Target, an HTH arsR-type domain-containing protein from Nitrososphaera (possibly a single domain of it): MKGTLDSITASSKWIEQTLSSKVRIRILVFLAANRGRAFSRYKISSATNVSAKEVSKHMKILVEAKLVKTVSGGVMLYSFDEGELALLFAEFLRRCVS

Starting nanobody: QVQLAETGGGLVQPGGARTLSCAASESISRLLAMGWYRQAPGKPRELVAEILHSGLTKYGDSLKGRFTISRDNAANTVNLQMNNLAPEDTALYYCNANQGVFPDQGDYWGQGTQVTVSS

In silico complex, binder last:
């Protein structure tokens, strides 16, 4: 029982840390809506009306969560992740808006 | 740029069956959603069926049980099996593919294939 409760608590903590910010969710949705494209923090800032400094903070969290990936190319670019977790999240979002 | 080509339309008798196929010009394994819409003359276009990358399906409300969507990644096609067809199923059937979370983003449409159910 205790081992099972600890696992549930760990899963809840990930969700709370990853999906608790309205601003971070707005940024995540922007990237998901533009799957396959990569953006600088400044382009994300402009598109979401969030300061570039705050975008950087949110990107660190989303990259660690494997919902966003970094793309190299001289400057730091971000894209919606292409892993299974990110794809399932994109599918969830599509069902929410349709 | 994804190009979609529908096949399998034509004239069918009431109660009959028909399979529509949609071939994509590029790999469909990275698309978020593919599906079928239909439009009868004078009516709005409506969802028939959609299949997501994970294999999760969604059907138009009045179509459940008679139609089945499937995806063949090796053949790069999406297929619609239609059973027990009736005159109200007569329409132009469109293949659709989508990379984006919102239905109007990254949309690709085929030219359509006509299915006509005789009365």

The site is mostly helical, formed by the target's Val29, Ala32 and Ala33 and a stretch from Glu84 to Val97 that mixes hydrophobic side chains with the charged Glu91, Arg94 and Arg95. Target loops add Arg35, Glu82 and Ser98. Numbering runs sequentially along each chain, not by an antibody scheme. All structures and binding effects here are computed, and however plausible, none has been measured. Each mutant is built on the current lead and compared with it.

The first mutant changes Arg30 to Trp in the nanobody's CDR1, where the arginine forms a salt bridge with target Glu82. Predicted affinity is essentially unchanged, and the starting design remains the lead. Trp30 only grazes target Arg35, which suggests the salt bridge contributes little.

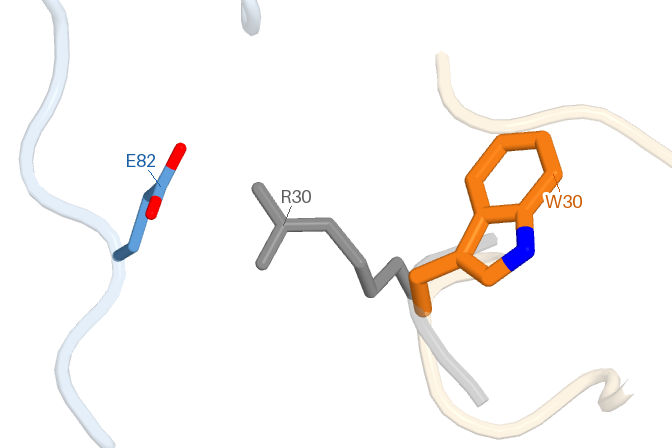
Arg30 to Trp near target Glu82, with the old side chain gray, the new one orange and target residues blue. Only one of the repeated predictions is pictured each time, with dashes for its possible hydrogen bonds; the text follows the consensus of the predictions, so the two can differ.

In CDR2, Leu52 packs against target Glu91 and Arg95, and the mutation is Leu52 to Ile. Predicted affinity decreases, so leucine stays. The mutant cannot be placed on the target with confidence; a side chain that branches close to the backbone may fit poorly here.

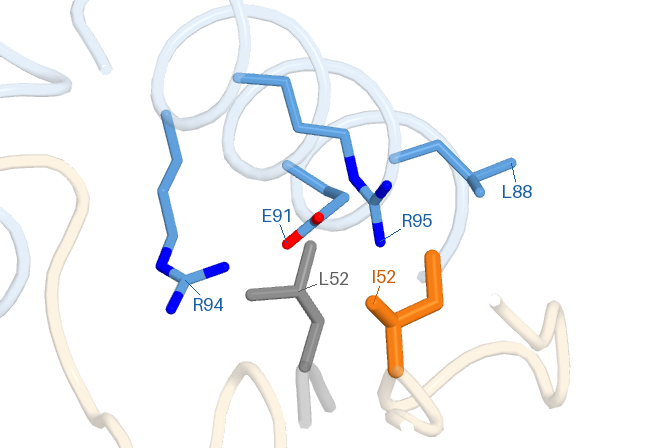
Leu52 to Ile, with target Leu88, Glu91, Arg94 and Arg95.

Pro103 to Ile alters a CDR3 residue that brushes target Arg94 and Val97. Predicted affinity holds steady, and proline is retained. Isoleucine makes similarly light contact with Arg94 and Ser98, as expected at a peripheral position.

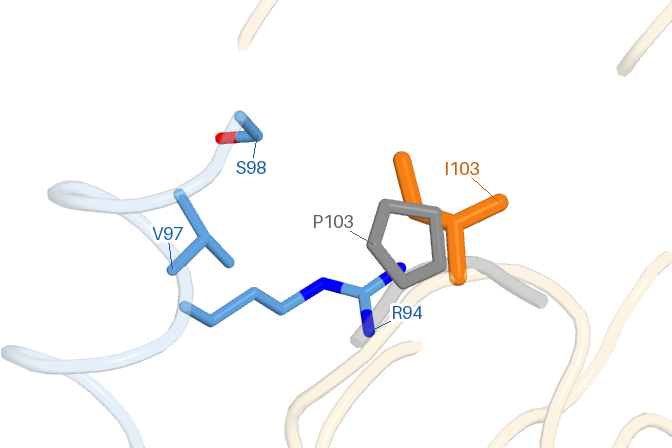
Pro103 to Ile beside target Arg94, Val97 and Ser98.

His53 to Tyr replaces a CDR2 residue that rests on target Leu87 and has a backbone hydrogen bond to Glu91. Predicted affinity increases, making this the current lead. Tyr53 keeps the bond and also reaches Leu88, so better coverage of the hydrophobic leucine pair is the likely reason. Elsewhere, nanobody Arg30 gains packing on Leu87, while nanobody Leu32, Ala33 and Glu50 lose their hold on target Glu91, Arg94 and Arg95, respectively.

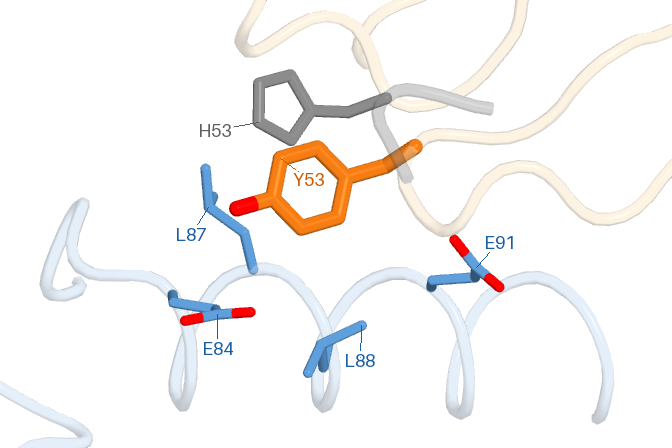
His53 to Tyr, with target Glu84, Leu87, Leu88 and Glu91.

The next mutant combines Ala33 to Phe, Tyr53 to Asp, Ser54 to Lys and Phe102 to Asn. In the lead, nanobody Ala33 skims target Arg94, Tyr53 covers the leucines, Ser54 hydrogen-bonds to Glu91, and Phe102 in CDR3 lies on target Val29, Ala33 and Val97. Predicted affinity is far lower, and the set is dropped. No reliable pose emerges. Swapping two aromatic rings for small polar groups probably strips away packing, though no mutation is isolated.

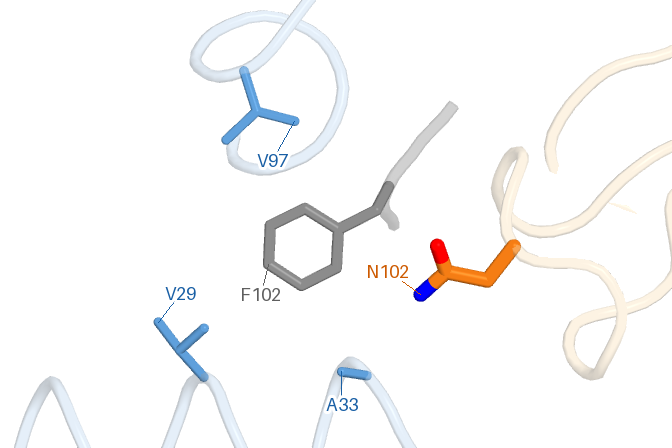
Phe102 to Asn, overlaid on the lead's pose, with target Val29, Ala33 and Val97.

Val101 to Ile enlarges a CDR3 side chain seated against target Ala32, Ala90 and Leu93. There is no clear change in predicted affinity, so the lead keeps valine. Isoleucine additionally reaches target Ala33 and Arg94: the patch seems to accept the extra bulk without rewarding it.

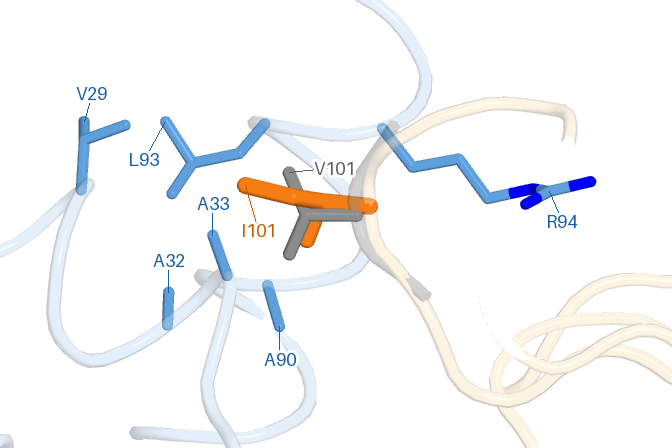
Val101 to Ile among target Val29, Ala32, Ala33, Ala90, Leu93 and Arg94.

Tyr53 to His, Leu56 to Thr, Gly100 to Lys and Gln105 to Glu come together. Besides Tyr53's leucine packing, these affect Leu56's light contact with target Glu91 and Arg95, Gly100's backbone hydrogen bond to Arg94, and Gln105's bond to the backbone of target Ala33. Predicted affinity decreases sharply, and none is kept. The binding mode becomes uncertain. Histidine undoes the earlier gain and lysine brings positive charge near Arg94, either of which may contribute.

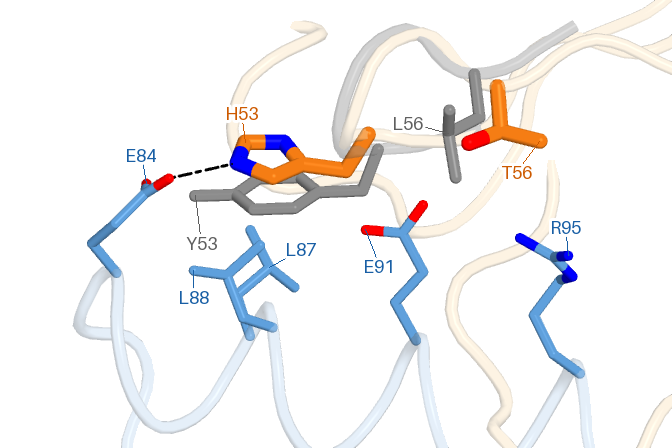
Tyr53 to His and Leu56 to Thr, with target Glu84, Leu87, Leu88, Glu91 and Arg95.

Another mutant carries Ser29 to Phe, Leu32 to Phe, Tyr53 to His and Asp104 to Gly. Ser29 and Asp104 have no stable target contact, whereas Leu32 packs on target Ala90 and Tyr53 on the leucines. The result is a much lower predicted affinity, and the lead stands. Without a dependable pose, one can only suggest that phenylalanine crowds Ala90 while histidine gives up packing.

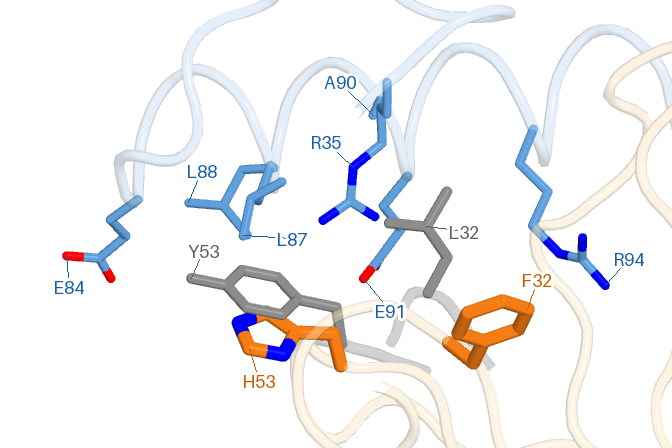
Tyr53 to His and Leu32 to Phe, overlaid on the lead's pose, near target Leu87, Leu88 and Ala90.

Gly100 to Asn adds a side chain to the CDR3 residue whose backbone bonds to target Arg94. Predicted affinity is higher, and this mutant becomes the current lead. The same backbone bond persists, so the contacts do not explain the gain. Asparagine might make the loop less flexible.

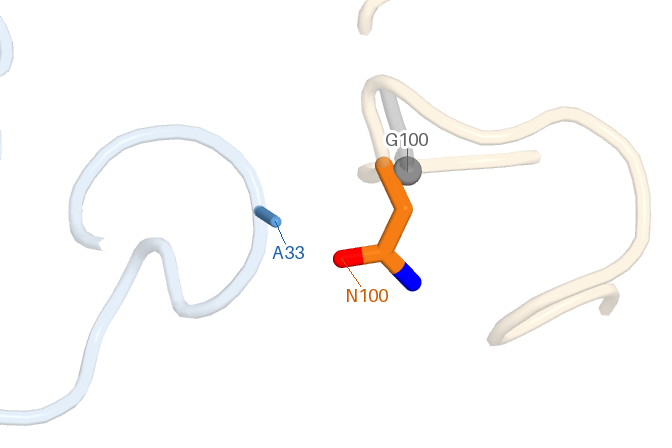
Gly100 to Asn next to target Ala33.

Leu52 to Phe, Leu56 to Ala, Val101 to Ile and Phe102 to Tyr are made at once. Leu52 packs on target Glu91 and Arg95, which Leu56 just brushes; Val101 sits on Ala32, Ala90 and Leu93, and Phe102 on target Ala33 and Val97. Predicted affinity increases, and all four are carried forward. Phe52, Ala56 and Tyr102 keep their predecessors' partners, Ile101 extends to target Ala33 and Arg94, and Asn100 gains a hydrogen bond to the backbone of that alanine. Closer overall packing is plausible, but Ile101 alone was neutral earlier, and the credit cannot be assigned.

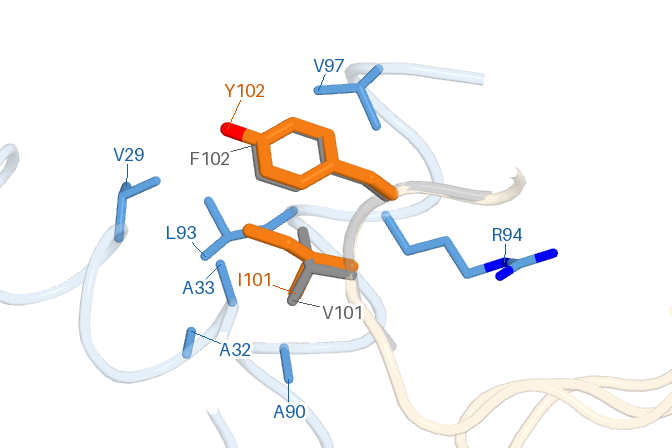
Val101 to Ile and Phe102 to Tyr, with target Val29, Ala32, Ala33, Ala90, Leu93, Arg94 and Val97.

Arg30 to Lys keeps the charge of a residue that now pairs with target Glu82, packs on Leu87 and bonds through its backbone to the like-charged Arg35. Predicted affinity stays level, and arginine remains. Lysine preserves the packing and backbone bond but trades the salt bridge for a hydrogen bond to Glu82's backbone, again suggesting that the bridge is dispensable.

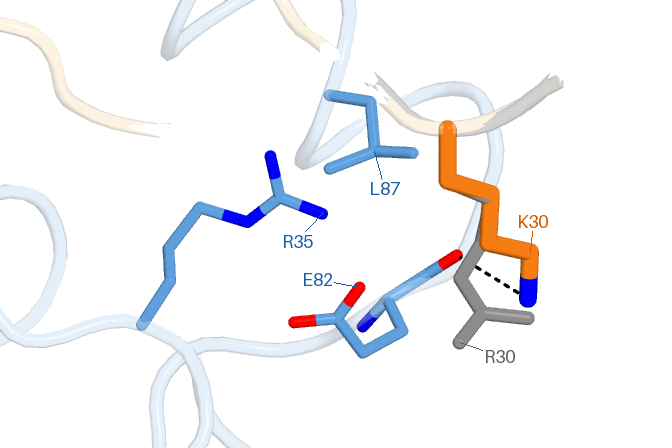
Arg30 to Lys, with target Arg35, Glu82 and Leu87.

In CDR3, Gln99 has a backbone hydrogen bond to target Arg35, and the mutation is Gln99 to Arg. Little happens to predicted affinity, so it is not adopted. The bond survives, presumably because it needs no particular side chain, although neighboring Asn100 loses its bonds to target Ala33 and Arg94.

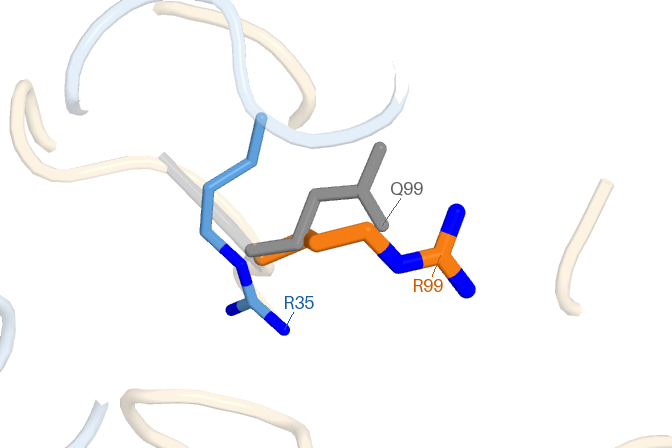
Gln99 to Arg beside target Arg35.

Leu32 to Asp, Ala33 to Gln, Phe52 to His and Tyr53 to Phe replace nanobody residues that pack, in order, on target Ala90, Arg94, the Glu91 and Arg95 pair, and the two leucines. Predicted affinity is far lower, leaving the lead as it is. No convincing complex forms in the model. Polar groups at formerly hydrophobic contacts are a likely cause, and the effect of losing the tyrosine hydroxyl cannot be separated.

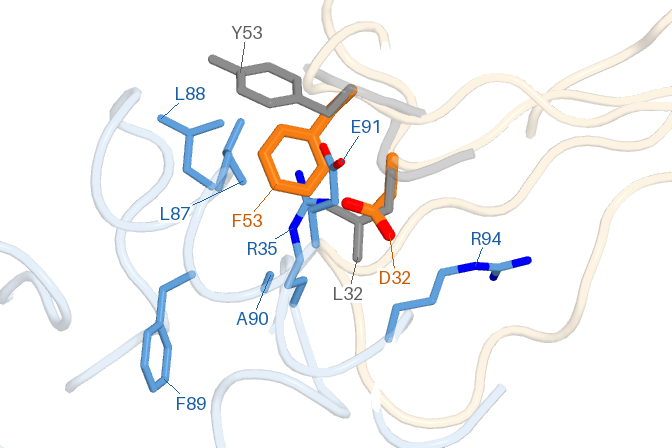
Tyr53 to Phe and Leu32 to Asp, overlaid on the lead's pose, near target Leu87, Leu88, Ala90 and Arg94.

The following mutant has Ala33 to Tyr, Phe52 to Glu, Ser54 to Leu and Gln99 to Glu. Nanobody Ala33 sits against target Arg94, Phe52 against Glu91 and Arg95, while Ser54 bonds to Glu91 and Gln99 to Arg35. A steep decrease in predicted affinity rules the set out. Its placement is unresolved, but Glu91 would lose a hydroxyl partner and gain an acidic neighbor, and tyrosine may be too large beside Arg94.

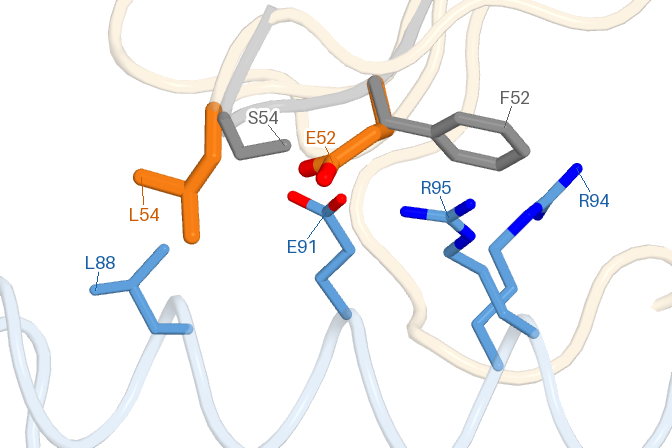
Ser54 to Leu and Phe52 to Glu, overlaid on the lead's pose, with target Leu88, Glu91, Arg94 and Arg95.

Ser54 to Gly removes the side chain from a CDR2 residue that engages target Glu91 through both hydroxyl and backbone. Predicted affinity is lower, and serine stays. Gly54 keeps only the backbone bond, and Tyr53 loses its own bond to Glu91. The serine probably both binds the carboxylate and steadies the loop around it.

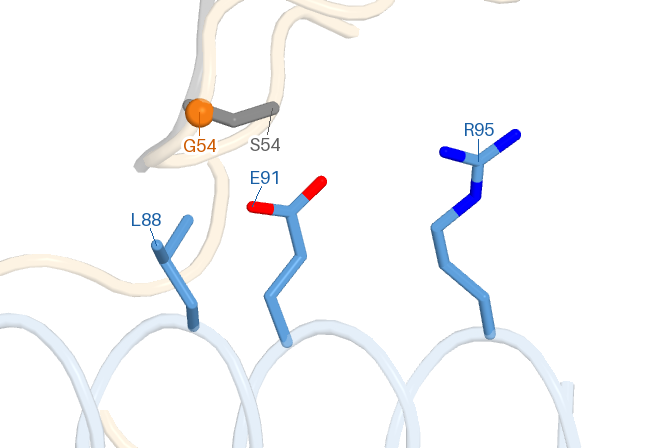
Ser54 to Gly, with target Leu88, Glu91 and Arg95.

Leu32 to Arg, Phe52 to Leu, Tyr53 to Asp and Tyr102 to Phe alter the residues lying, respectively, on target Ala90, on Glu91 and Arg95, on the leucines, and on Ala33 and Val97. Predicted affinity decreases greatly, and the mutant is set aside. It has no trustworthy pose. Because Leu52 and Phe102 served in earlier leads, the new charges on hydrophobic surface are the likelier culprits.

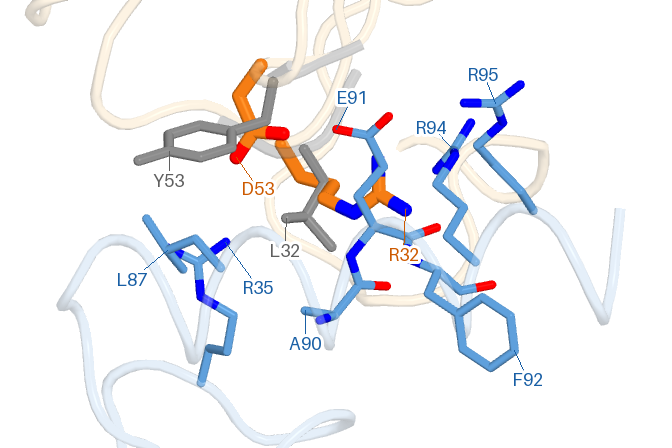
Leu32 to Arg and Tyr53 to Asp, overlaid on the lead's pose, near target Arg35, Leu87, Ala90, Glu91 and Arg94.

Ser29 to Arg changes a CDR1 residue with no lasting target contact. Predicted affinity is about the same, and the lead is unchanged. Arginine finds no steady partner either, consistent with a position outside the interface.

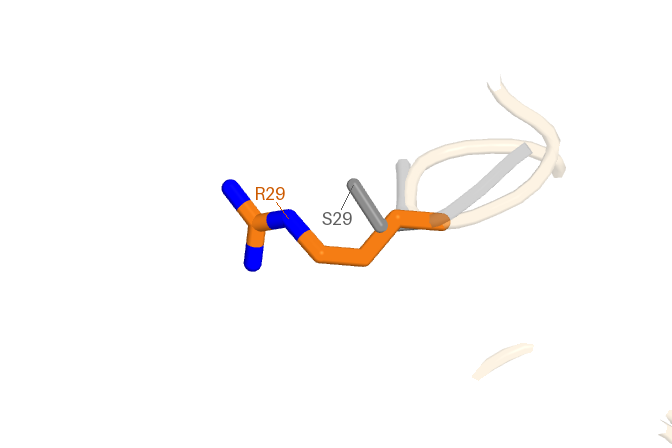
Ser29 to Arg, with no target residue near enough to draw.

The best design carries Leu52 to Phe, His53 to Tyr, Leu56 to Ala, Gly100 to Asn, Val101 to Ile and Phe102 to Tyr. Its predicted affinity is much higher than the starting design's, and its modelled interface is moderately confident.

Final nanobody: QVQLAETGGGLVQPGGARTLSCAASESISRLLAMGWYRQAPGKPRELVAEIFYSGATKYGDSLKGRFTISRDNAANTVNLQMNNLAPEDTALYYCNANQNIYPDQGDYWGQGTQVTVSS

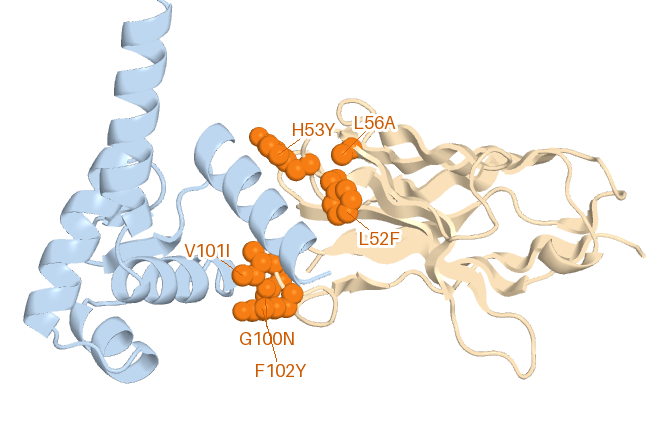
The final complex, with the target pale blue, the nanobody pale orange and side chains that differ from the start as orange spheres.

Against this target, the predictions favor hydrophobic packing secured by hydrogen bonds. In CDR2, that means tyrosine at 53 over target Leu87 and Leu88, serine at 54 for Glu91, and phenylalanine or leucine at 52 against Glu91 and Arg95. In CDR3, it means asparagine at 100, valine or isoleucine at 101 against target Ala32, Ala90 and Leu93, and an aromatic ring at 102 over target Ala33 and Val97. Nanobody Glu50 and Asn98 supply a salt bridge and a hydrogen bond to Arg94, though neither is varied. Nanobody positions 29, 30, 99 and 103 tolerate the single mutations tried.

The predictions disfavor isoleucine at 52 and glycine at 54. It also seems prudent to keep nanobody Leu32 and Ala33 and to avoid charged or small polar residues at the packing positions, although that evidence comes only from combined mutations.